The binder covered a surface of the bacterial type IV pilus assembly protein PilZ made up of several β-strands and an adjoining helical segment, where hydrophobic side chains lay among lysines and other polar residues. All the structures and outcomes described here came from computation, and none from experiment.

The target sequence was MIQKIFVSDNNIAIFVCPNCNVSKSADVSKYKRINKSVKLTIKCPCGNVYSVLMEMRRHYRKQVSIPGKYVFNSFHGKVQNGALTVVDISRRGLGLNFRTIPPIQIGSVFVVEFNLDDKQHTLIKKQVSVMRLVGQFVGVEFCSIDPSDPSDKALGFYLF

The starting design, a 63-residue minibinder, was NEYYFKGYEKKATLTKNGKKVTLYMDKNGDIRLPIELDFDDLTEESFSEIVDMYEELKKYLKL

Co-folded model of the target and the binder:
């Protein structure tokens, strides 16, 4: 009987007592560093004691500044490529910054290539899908995650 | 604020400002972090403090 809550993109979690329906929202951005689902046992002023499972999926993002490049296939099969900067890295996606945004929209798919800032300068090459656009920032999600893929293995180690 | 540590079998609990955070390894070897707090303490400041308590417990347990 554990209520599951997911943290929104703006890092706000909403908690609702199942007995009296009182609600409260909280900014949990600083908590995201723990990178684990967490069980909270909450005592409500109404006397109810209940548990929630707070899911931190895709909320931990390592802040970086790594030059990279993209390859985008246009509508007419023409290949476009260019530079970008990777500004955050997570298990499921990347934050990207473009000097000049290519002609992309939500759901656009392209390949990103960059080297991690680890000692080995490990190459990451992944197909991504656009989830969000804000000015020159583009939030993307990996189209697939596979433990046997070298890039996914490297990302797992890098983020541990 | 009072700090209370009770540790055995890589399990420790820290109570601070009405919040109780426990860090332990369960019988399957998984690390667990149950948290108890009041509804009124569901705030950004409390979650920041919980992160600090988690880090303190990690040091105590040498994890």
């Amino acid at each position: 009987m554990i209520q599951k809550i997911f943290v929104s993109d703006n890092n706000i979690a909403i908690f609702v007592c199942p007995n009296c329906n009182v609600s409260k929202s909280a900014d949990v951005s600083k908590y995201k560093r723990i990178n684990k689902s967490v069980k909270l046992t909450i005592k409500c002023p109404c006397g109810n004691v209940y548990s929630v499972l707070m899911e931190m999926r895709r909320h931990y993002r390592k802040q970086v500044s790594i030059p990279g490049k993209y390859v985008f296939n246009s509508f007419h099969g023409k290949v476009q490529n260019g530079a970008l900067t990777v500004v955050d890295i997570s298990r499921r996606g990347l934050g990207l910054n473009f000097r000049t945004i290519p002609p992309i929209q939500i759901g656009s798919v392209f390949v990103v290539e960059f080297n991690l800032d680890d000692k080995q300068h490990t190459l990451i090459k992944k197909q991504v899908s656009v989830m969000r656009l804000v000015g020159q920032f583009v939030g993307v999600e990996f189209c697939s995650i596979d433990p046997s893929d070298p890039s996914d293995k490297a990302l797992g180690f890098y983020l541990f | 604020n009072e700090y209370y540590f009770k540790g055995y079998e890589k399990k420790a609990t820290l109570t601070k400002n009405g919040k109780k955070v426990t860090l332990y390894m369960d019988k399957n070897g998984d690390i667990r972090l149950p948290i108890e707090l009041d509804f009124d303490d569901l705030t950004e400041e409390s979650f920041s403090e919980i992160v600090d308590m988690y880090e303190e417990l990690k040091k105590y347990l040498k994890l």

In the starting model, the binder's third strand paired with the target's K39–K43 strand through backbone hydrogen bonds. The following loop lay near target F15 and I42, and the binder's helix faced target Y31 and I34. Each step introduced several mutations into the parent, meaning the best design up to that point, and was compared with it.

Step 1 introduced I35R/L37R/F47M, and against the target this variant was predicted to perform far worse than the parent. No reliable complex emerged. Binder I35 and L37 had paired with the target strand, while I35 and the helix residue F47 had both rested on target Y31 and L40. Placing a charge against this nonpolar patch while removing an aromatic ring was plausibly costly.

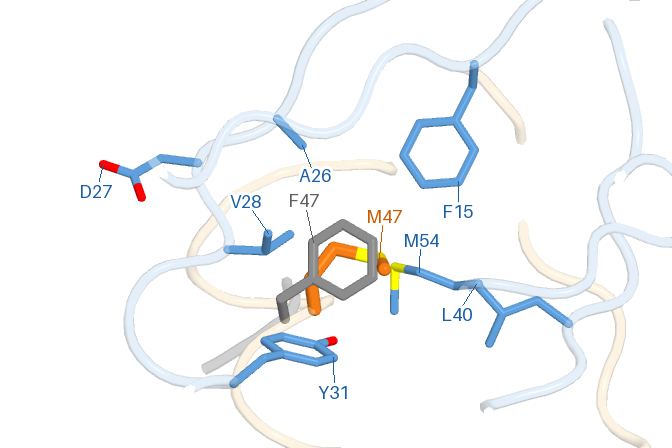
F47M is shown near target F15, Y31 and L40, with the old side chain gray, the new one orange and target residues blue. In every panel, a dashed line is a polar contact in that particular model; the description keeps to bonds found in a majority of the models.

In step 2, calculations indicated that D40N/Y54E strongly disfavored complex formation. Binder D40, in the loop, had only grazed target K24 and P45, whereas Y54 in the helix had packed against target I34. A glutamate is a poor partner for isoleucine, making Y54E the likelier cause, although the variant had no dependable pose to examine.

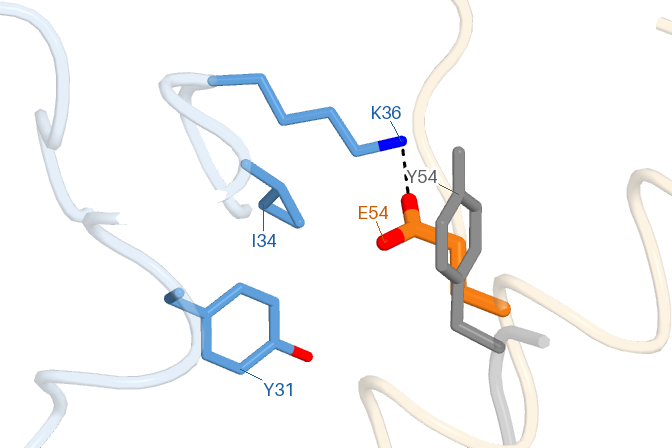
Y54E is shown with target Y31, I34 and K36.

Step 3 applied L33R/V51A/D52E, which yielded a tighter predicted binder. The new strand arginine gave up the leucine's contact with target I34 and only brushed target K39. In the binder's helix, A51 kept target Y31 but lost I34, E52 made no lasting contact, and S48 now met target K30. These contacts did not readily explain the gain. The variant became the parent.

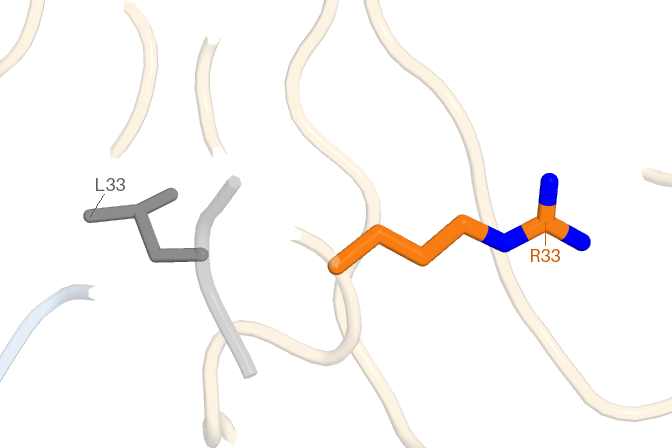
L33R is shown with the old binder laid onto the new pose and no target residue close enough to draw.

The G29E/P34A/L42Q variant of step 4 was predicted to perform far worse than the parent and had no credible placement. On the binder's strand, G29 had skimmed target K36 and P34 had packed against target K39. The loop residue L42 had nestled among target F15, K24 and I42, a largely nonpolar site that would probably suit an amide poorly.

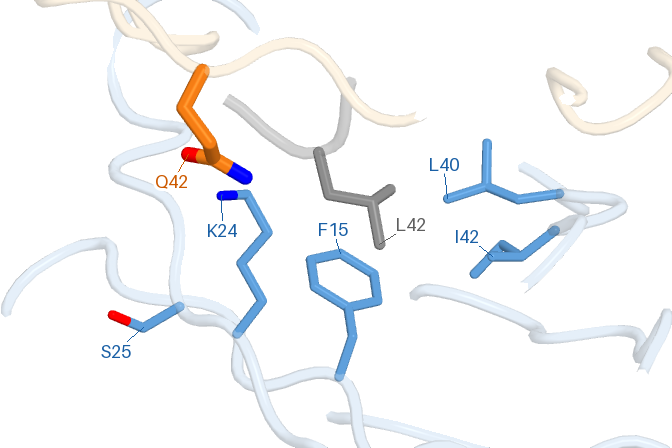
L42Q, laid onto the earlier pose, is shown with target F15, K24 and I42.

For step 5, the calculations indicated that E36T/E44R disfavored complex formation. Binder E44, at the start of the helix, had sat near the like-charged target D27, and arginine turned this into a salt bridge. On the strand, T36 packed against target K43, where the glutamate had grazed T41. Despite these and other new contacts, binder F39 lost its hold on target F15, which may have outweighed the better charge pairing.

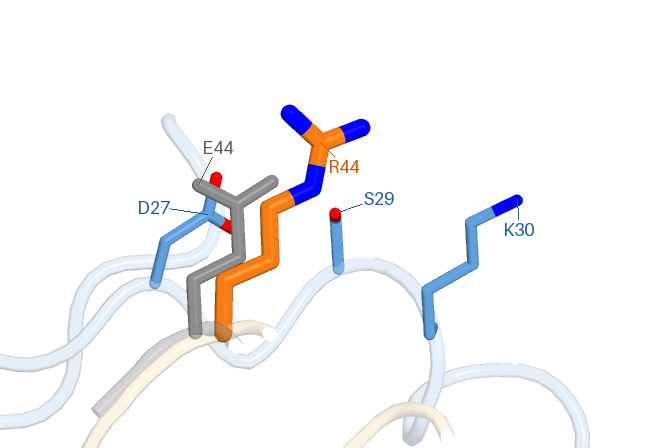
E44R is shown with target D27, S29 and K30.

In step 6, N28K/E36V/E44I yielded a much looser predicted binder, with no settled pose. Binder N28, in a loop, had lightly touched target K36, and binder E36 and E44 had lain near target T41 and D27. Adding a lysine and removing two acids made the binder more positive, perhaps a disadvantage against a lysine-rich surface.

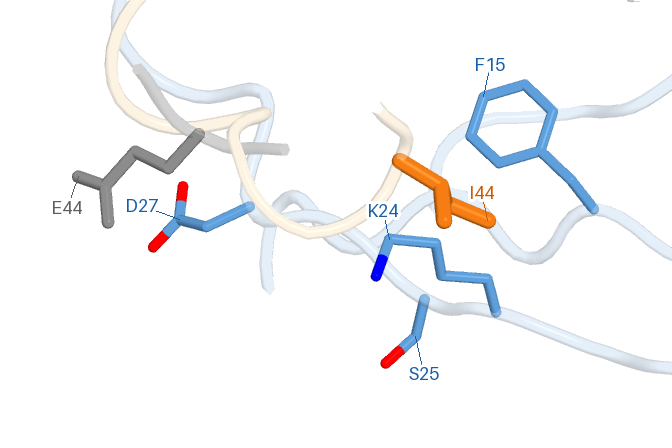
E44I, laid onto the earlier pose, is shown with target K24, S25 and D27.

Step 7 tested L37M/E44W/F47G, and this variant was predicted to perform far worse than the parent. It could not be placed reliably. Binder L37 had contributed through its backbone and E44 had adjoined target D27, but F47 had covered target F15, A26, V28, L40 and M54. Glycine would leave that hollow empty and could also destabilize the helix.

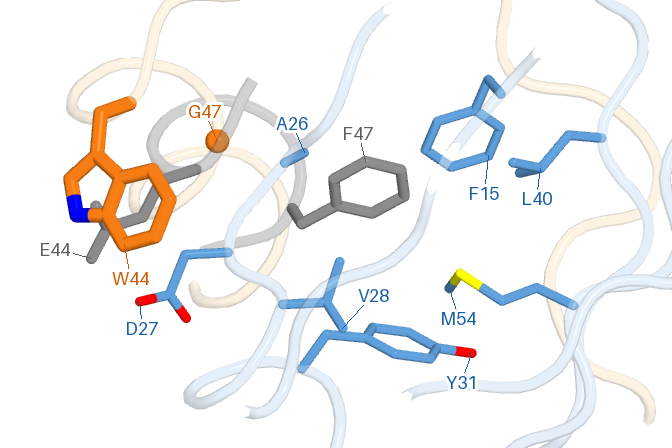
E44W and F47G, laid onto the earlier pose, are shown with target F15, D27, V28 and L40.

In step 8, L23I/I31F/I50L was computed to be essentially neutral toward complex formation. Binder position 23, on the second strand, stayed out of the interface. On the third strand, F31 kept the contact with target V38 and added K36, while L50 in the helix still met target Y31. These hydrophobic exchanges seemed to be tolerated without benefit, and the parent was retained.

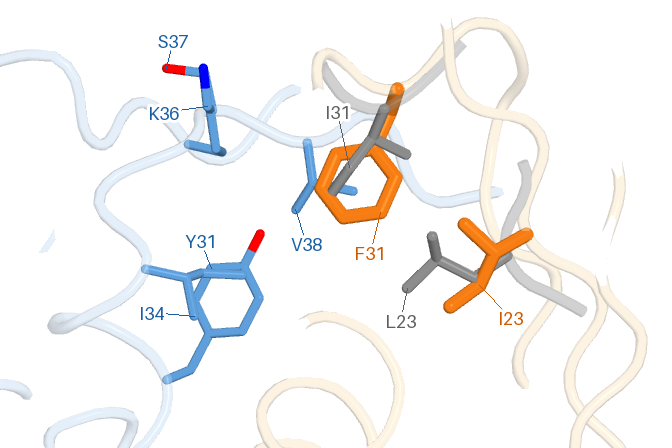
I31F and L23I are shown with target K36, S37 and V38.

Step 9 applied F47Y/S48A/I50V to the helix, yielding a far looser predicted binder with no trustworthy pose. Binder S48 and I50 had packed against target K30 and Y31, and both became smaller. Tyrosine added a hydroxyl where F47 had occupied a hydrophobic hollow. Burying that group without a partner was a plausible penalty, though its effect was not isolated.

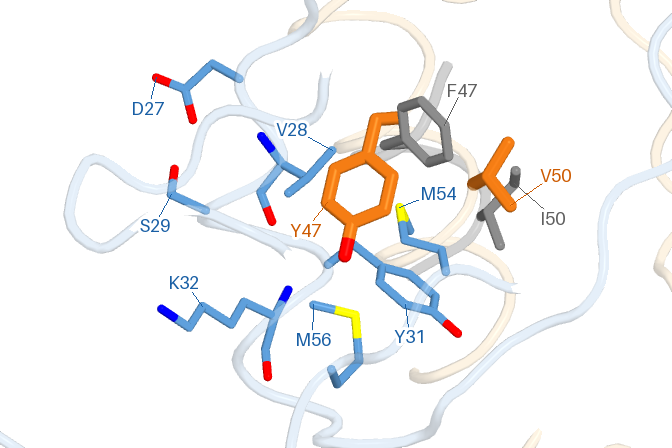
F47Y and I50V, laid onto the earlier pose, are shown with target V28, Y31 and M54.

The D30N/I35V variant of step 10 was predicted to perform far worse than the parent, and its position on the target was uncertain. Both mutations lay on the binder's third strand. D30 had formed a salt bridge with target K36, which neutral asparagine could not reproduce. I35 had packed on target V38 and paired with K39 and T41. Valine could in principle keep that pairing, so suspicion fell more on the lost charge.

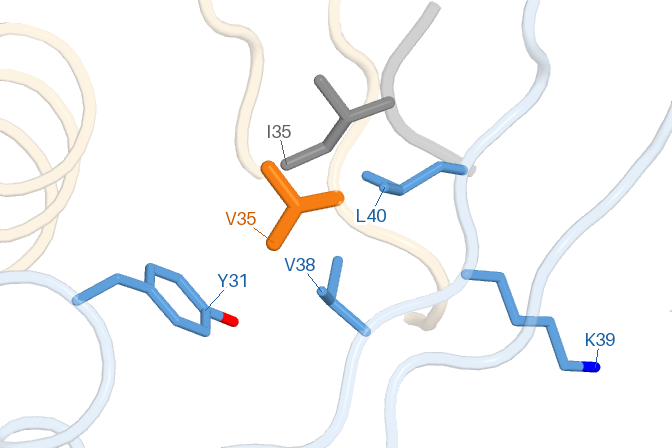
I35V, laid onto the earlier pose, is shown with target V38, K39 and L40.

In step 11, the calculations indicated that I31V/I35F/Y54R strongly disfavored complex formation. Binder V31 no longer reached target V38, and R54 gave up the tyrosine's packing on target I34, only brushing Y31 and K32. The larger F35 touched target Y31, V38 and L40 but lost its backbone hydrogen bond to K39, suggesting that extra bulk disturbed the strand pairing.

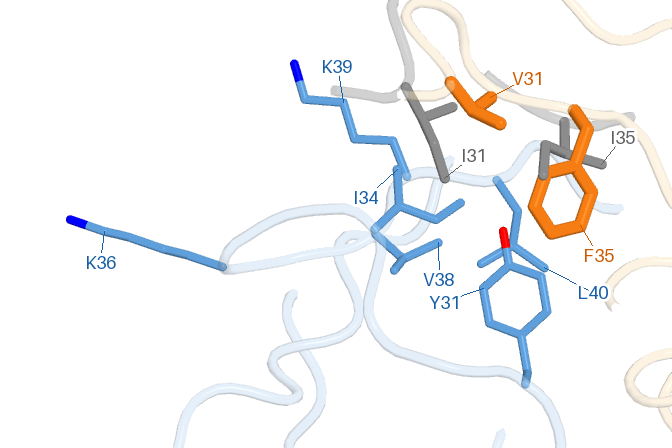
I35F and I31V are shown with target Y31, V38, K39 and L40.

Step 12 introduced L42I/Y54G/E55D, which yielded a much looser predicted binder and no convincing complex. In the binder's helix, glycine removed the ring that had met target I34, and aspartate shortened a residue that had just reached it. Both also have low helix propensity. In the loop, isoleucine may have fitted target F15, K24 and I42 less well than leucine.

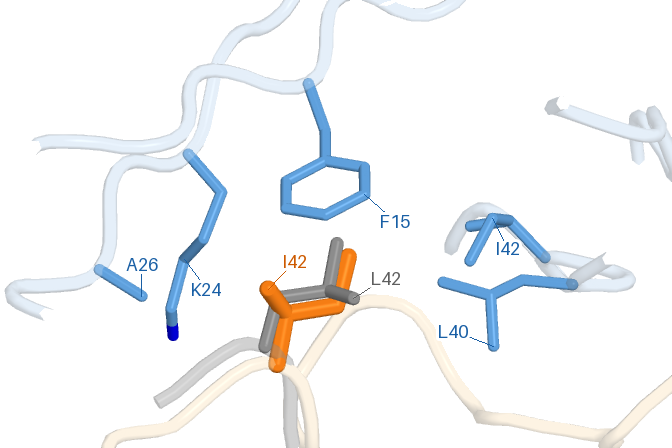
L42I is shown with target F15, K24 and I42.

In step 13, the P34A/D38P variant was predicted to perform better than the parent. Both strand positions touched the target only lightly: A34 had less contact with target K39 than the proline had, and P38, like the aspartate, skimmed target I42 and K43. Nearby, binder R33 gained a hydrogen bond to target Y31, and binder E36 packed on target T41 and K43. Moving the proline may have let the strand settle more favorably. Both mutations were kept, showing that P34A was not invariably harmful despite step 4.

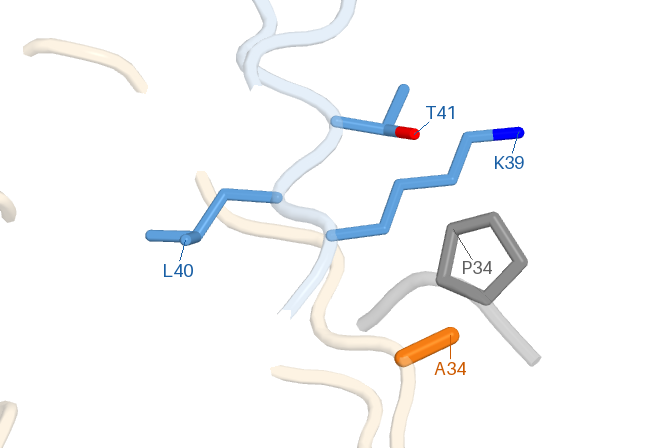
P34A is shown with target K39, L40 and T41.

For step 14, the calculations indicated that R32K/L42Y/T43S strongly disfavored complex formation, leaving no reliable pose. Binder R32 had only grazed target S37, and T43 target K24 and A26, and both replacements were conservative. L42Y was the likelier culprit, since it put a large ring where leucine had fitted against target F15, K24 and I42.

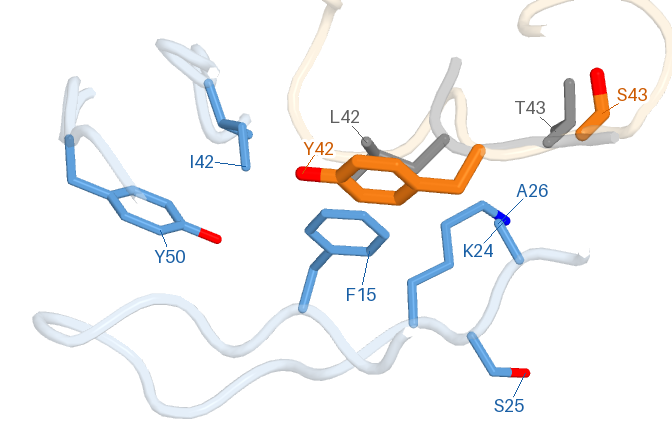
L42Y and T43S, laid onto the earlier pose, are shown with target F15, K24, A26 and I42.

Step 15 applied I35V/F39M/Y54F, yielding a tighter predicted binder that became the parent. Binder V35 kept the strand pairing and the contact with target L40, which strengthened the case against D30N in step 10. In the loop, M39 preserved the backbone bond to target K43 and traded target F15 and for C17 and C44, perhaps because a flexible chain could follow that surface. In the helix, F54 kept target Y31 and added V38. Binder R33 also gained packing on target I34, K36 and V38, although its bond to Y31 and the salt bridge from binder E36 to target K43 were lost.

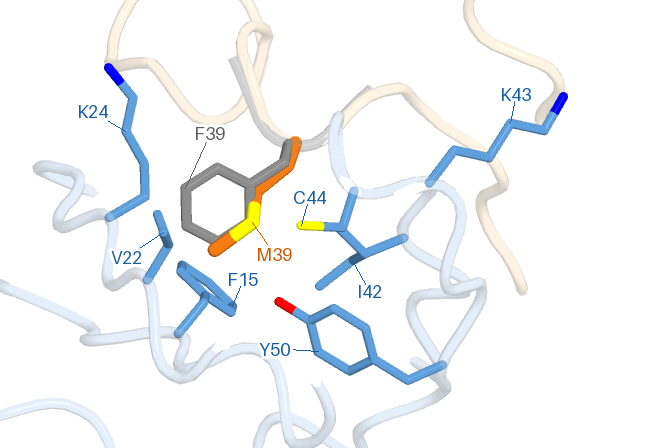
F39M is shown with target V22, K24, I42 and C44.

The Y3P/S48A/K58V variant of step 16 was predicted to perform better than the parent. Binder positions 3 and 58 made no lasting target contact before or after, and A48 met target K30 as the serine had. The notable gains were indirect: binder E2 and Y4 packed against target K39, with E2 forming a salt bridge. Proline may have organized the N-terminal loop, though it was not tested alone. All three mutations were carried forward.

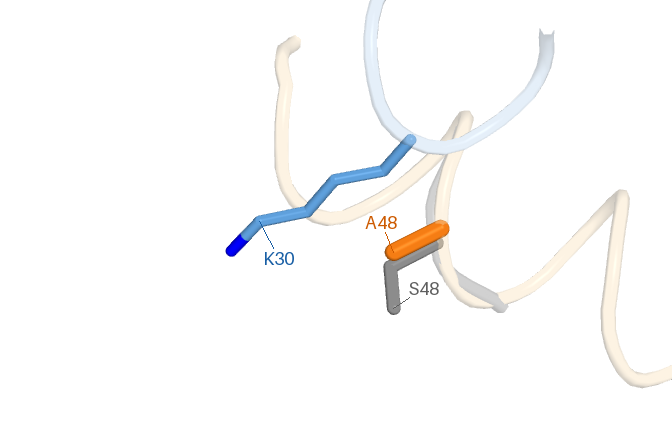
S48A is shown with target K30, the old binder having been laid onto the new pose.

In step 17, the calculations indicated that R33Q/L37N/P38E disfavored complex formation. The strand's backbone bonds survived, and binder E38 packed on target K43. Binder Q33 kept target V38 and hydrogen-bonded to Y31, but lost the arginine's contacts with I34 and K36. Binder F54 also shifted from target Y31 and V38 to I34. Poorer coverage of this patch may have explained the decline.

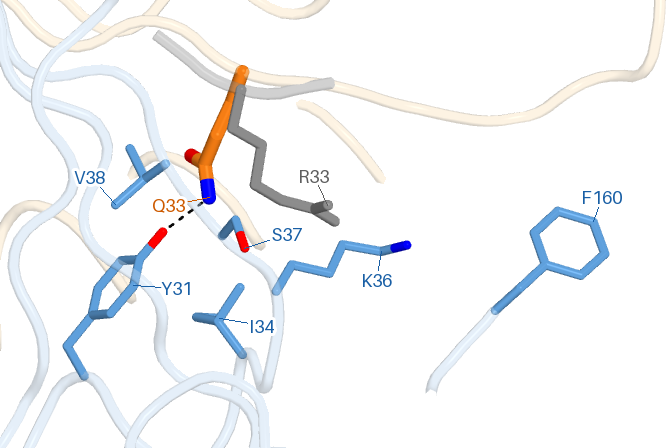
R33Q is shown with target Y31, I34, K36 and V38.

Step 18 introduced E2D/L37M, yielding a predicted binder about equivalent to the parent, which was retained. Binder D2 kept the salt bridge to target K39 while losing contact with I2. M37 made the same backbone bonds to target T41 and K43 as leucine, consistent with a position that bound mainly through its main chain.

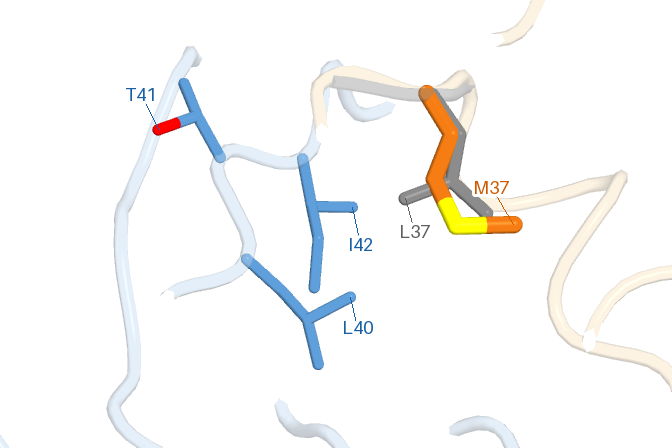
L37M is shown with target L40, T41 and I42.

In step 19, the M39T/L42Y/E44R variant was predicted to perform far worse than the parent and had no dependable pose. Threonine was probably too short to span the surface that binder M39 had covered, including target C17, V22, I42 and Y50. Tyrosine again replaced the leucine beside target F15. Binder E44 had by now formed a salt bridge with target K30, which arginine could not maintain.

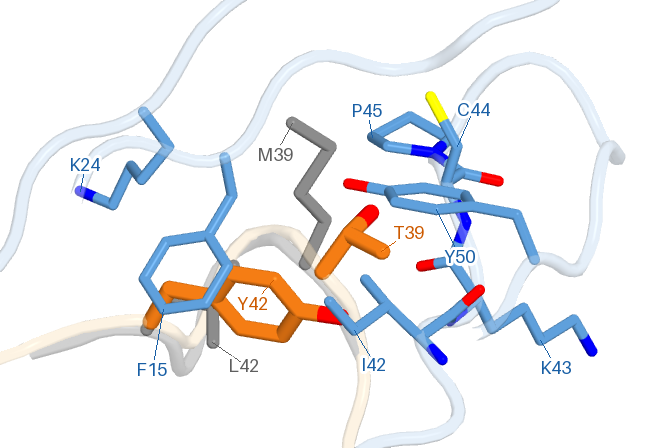
M39T and L42Y, laid onto the earlier pose, are shown with target F15, K24, I42 and Y50.

The best design overall came from step 16 and combined L33R/V51A/D52E, P34A/D38P, I35V/F39M/Y54F and Y3P/S48A/K58V. It was predicted to bind far better than the starting design, with a confidently modelled interface.

Its sequence was NEPYFKGYEKKATLTKNGKKVTLYMDKNGDIRRAVELPMDDLTEESFAEIAEMFEELVKYLKL

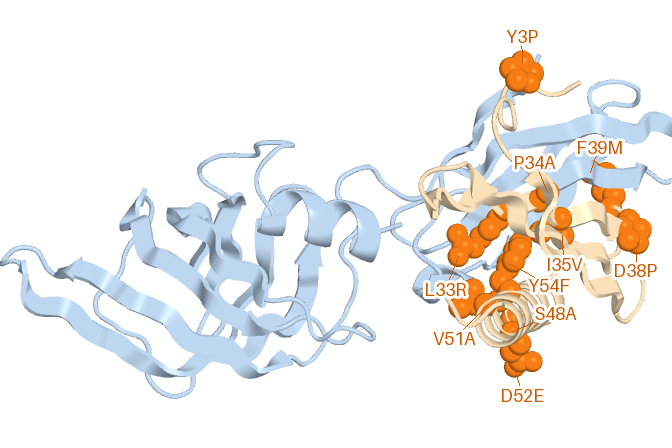
The final complex is shown with the target pale blue, the binder pale orange and the side chains that differ from the start as orange spheres.

The predictions favored a binder that paired a strand, through positions 33, 35, 37 and 39, with the backbone of target K39, T41 and K43. Beside this pairing, they favored arginine at binder position 33, valine or isoleucine at 35, and leucine or methionine at 37. The hydrophobic core rested on binder M39 near target V22 and I42, L42 against target F15 and I42, F47 over target F15, V28 and L40, and an aromatic ring at 54 near target Y31. Small residues sufficed at binder positions 48 and 51. Around the edge, the models favored acids opposite basic residues, as with binder E2 and target K39, D30 and target K36, and E44 and target K30.

The changes to avoid appeared to be charge or bulk at binder position 35, loss of the ring at 54, removal of the edge acids, and replacement of L42 or F47, for which even conservative substitutions occurred only in much poorer variants. Because mutations always came in groups, each of these preferences remained an inference from the models.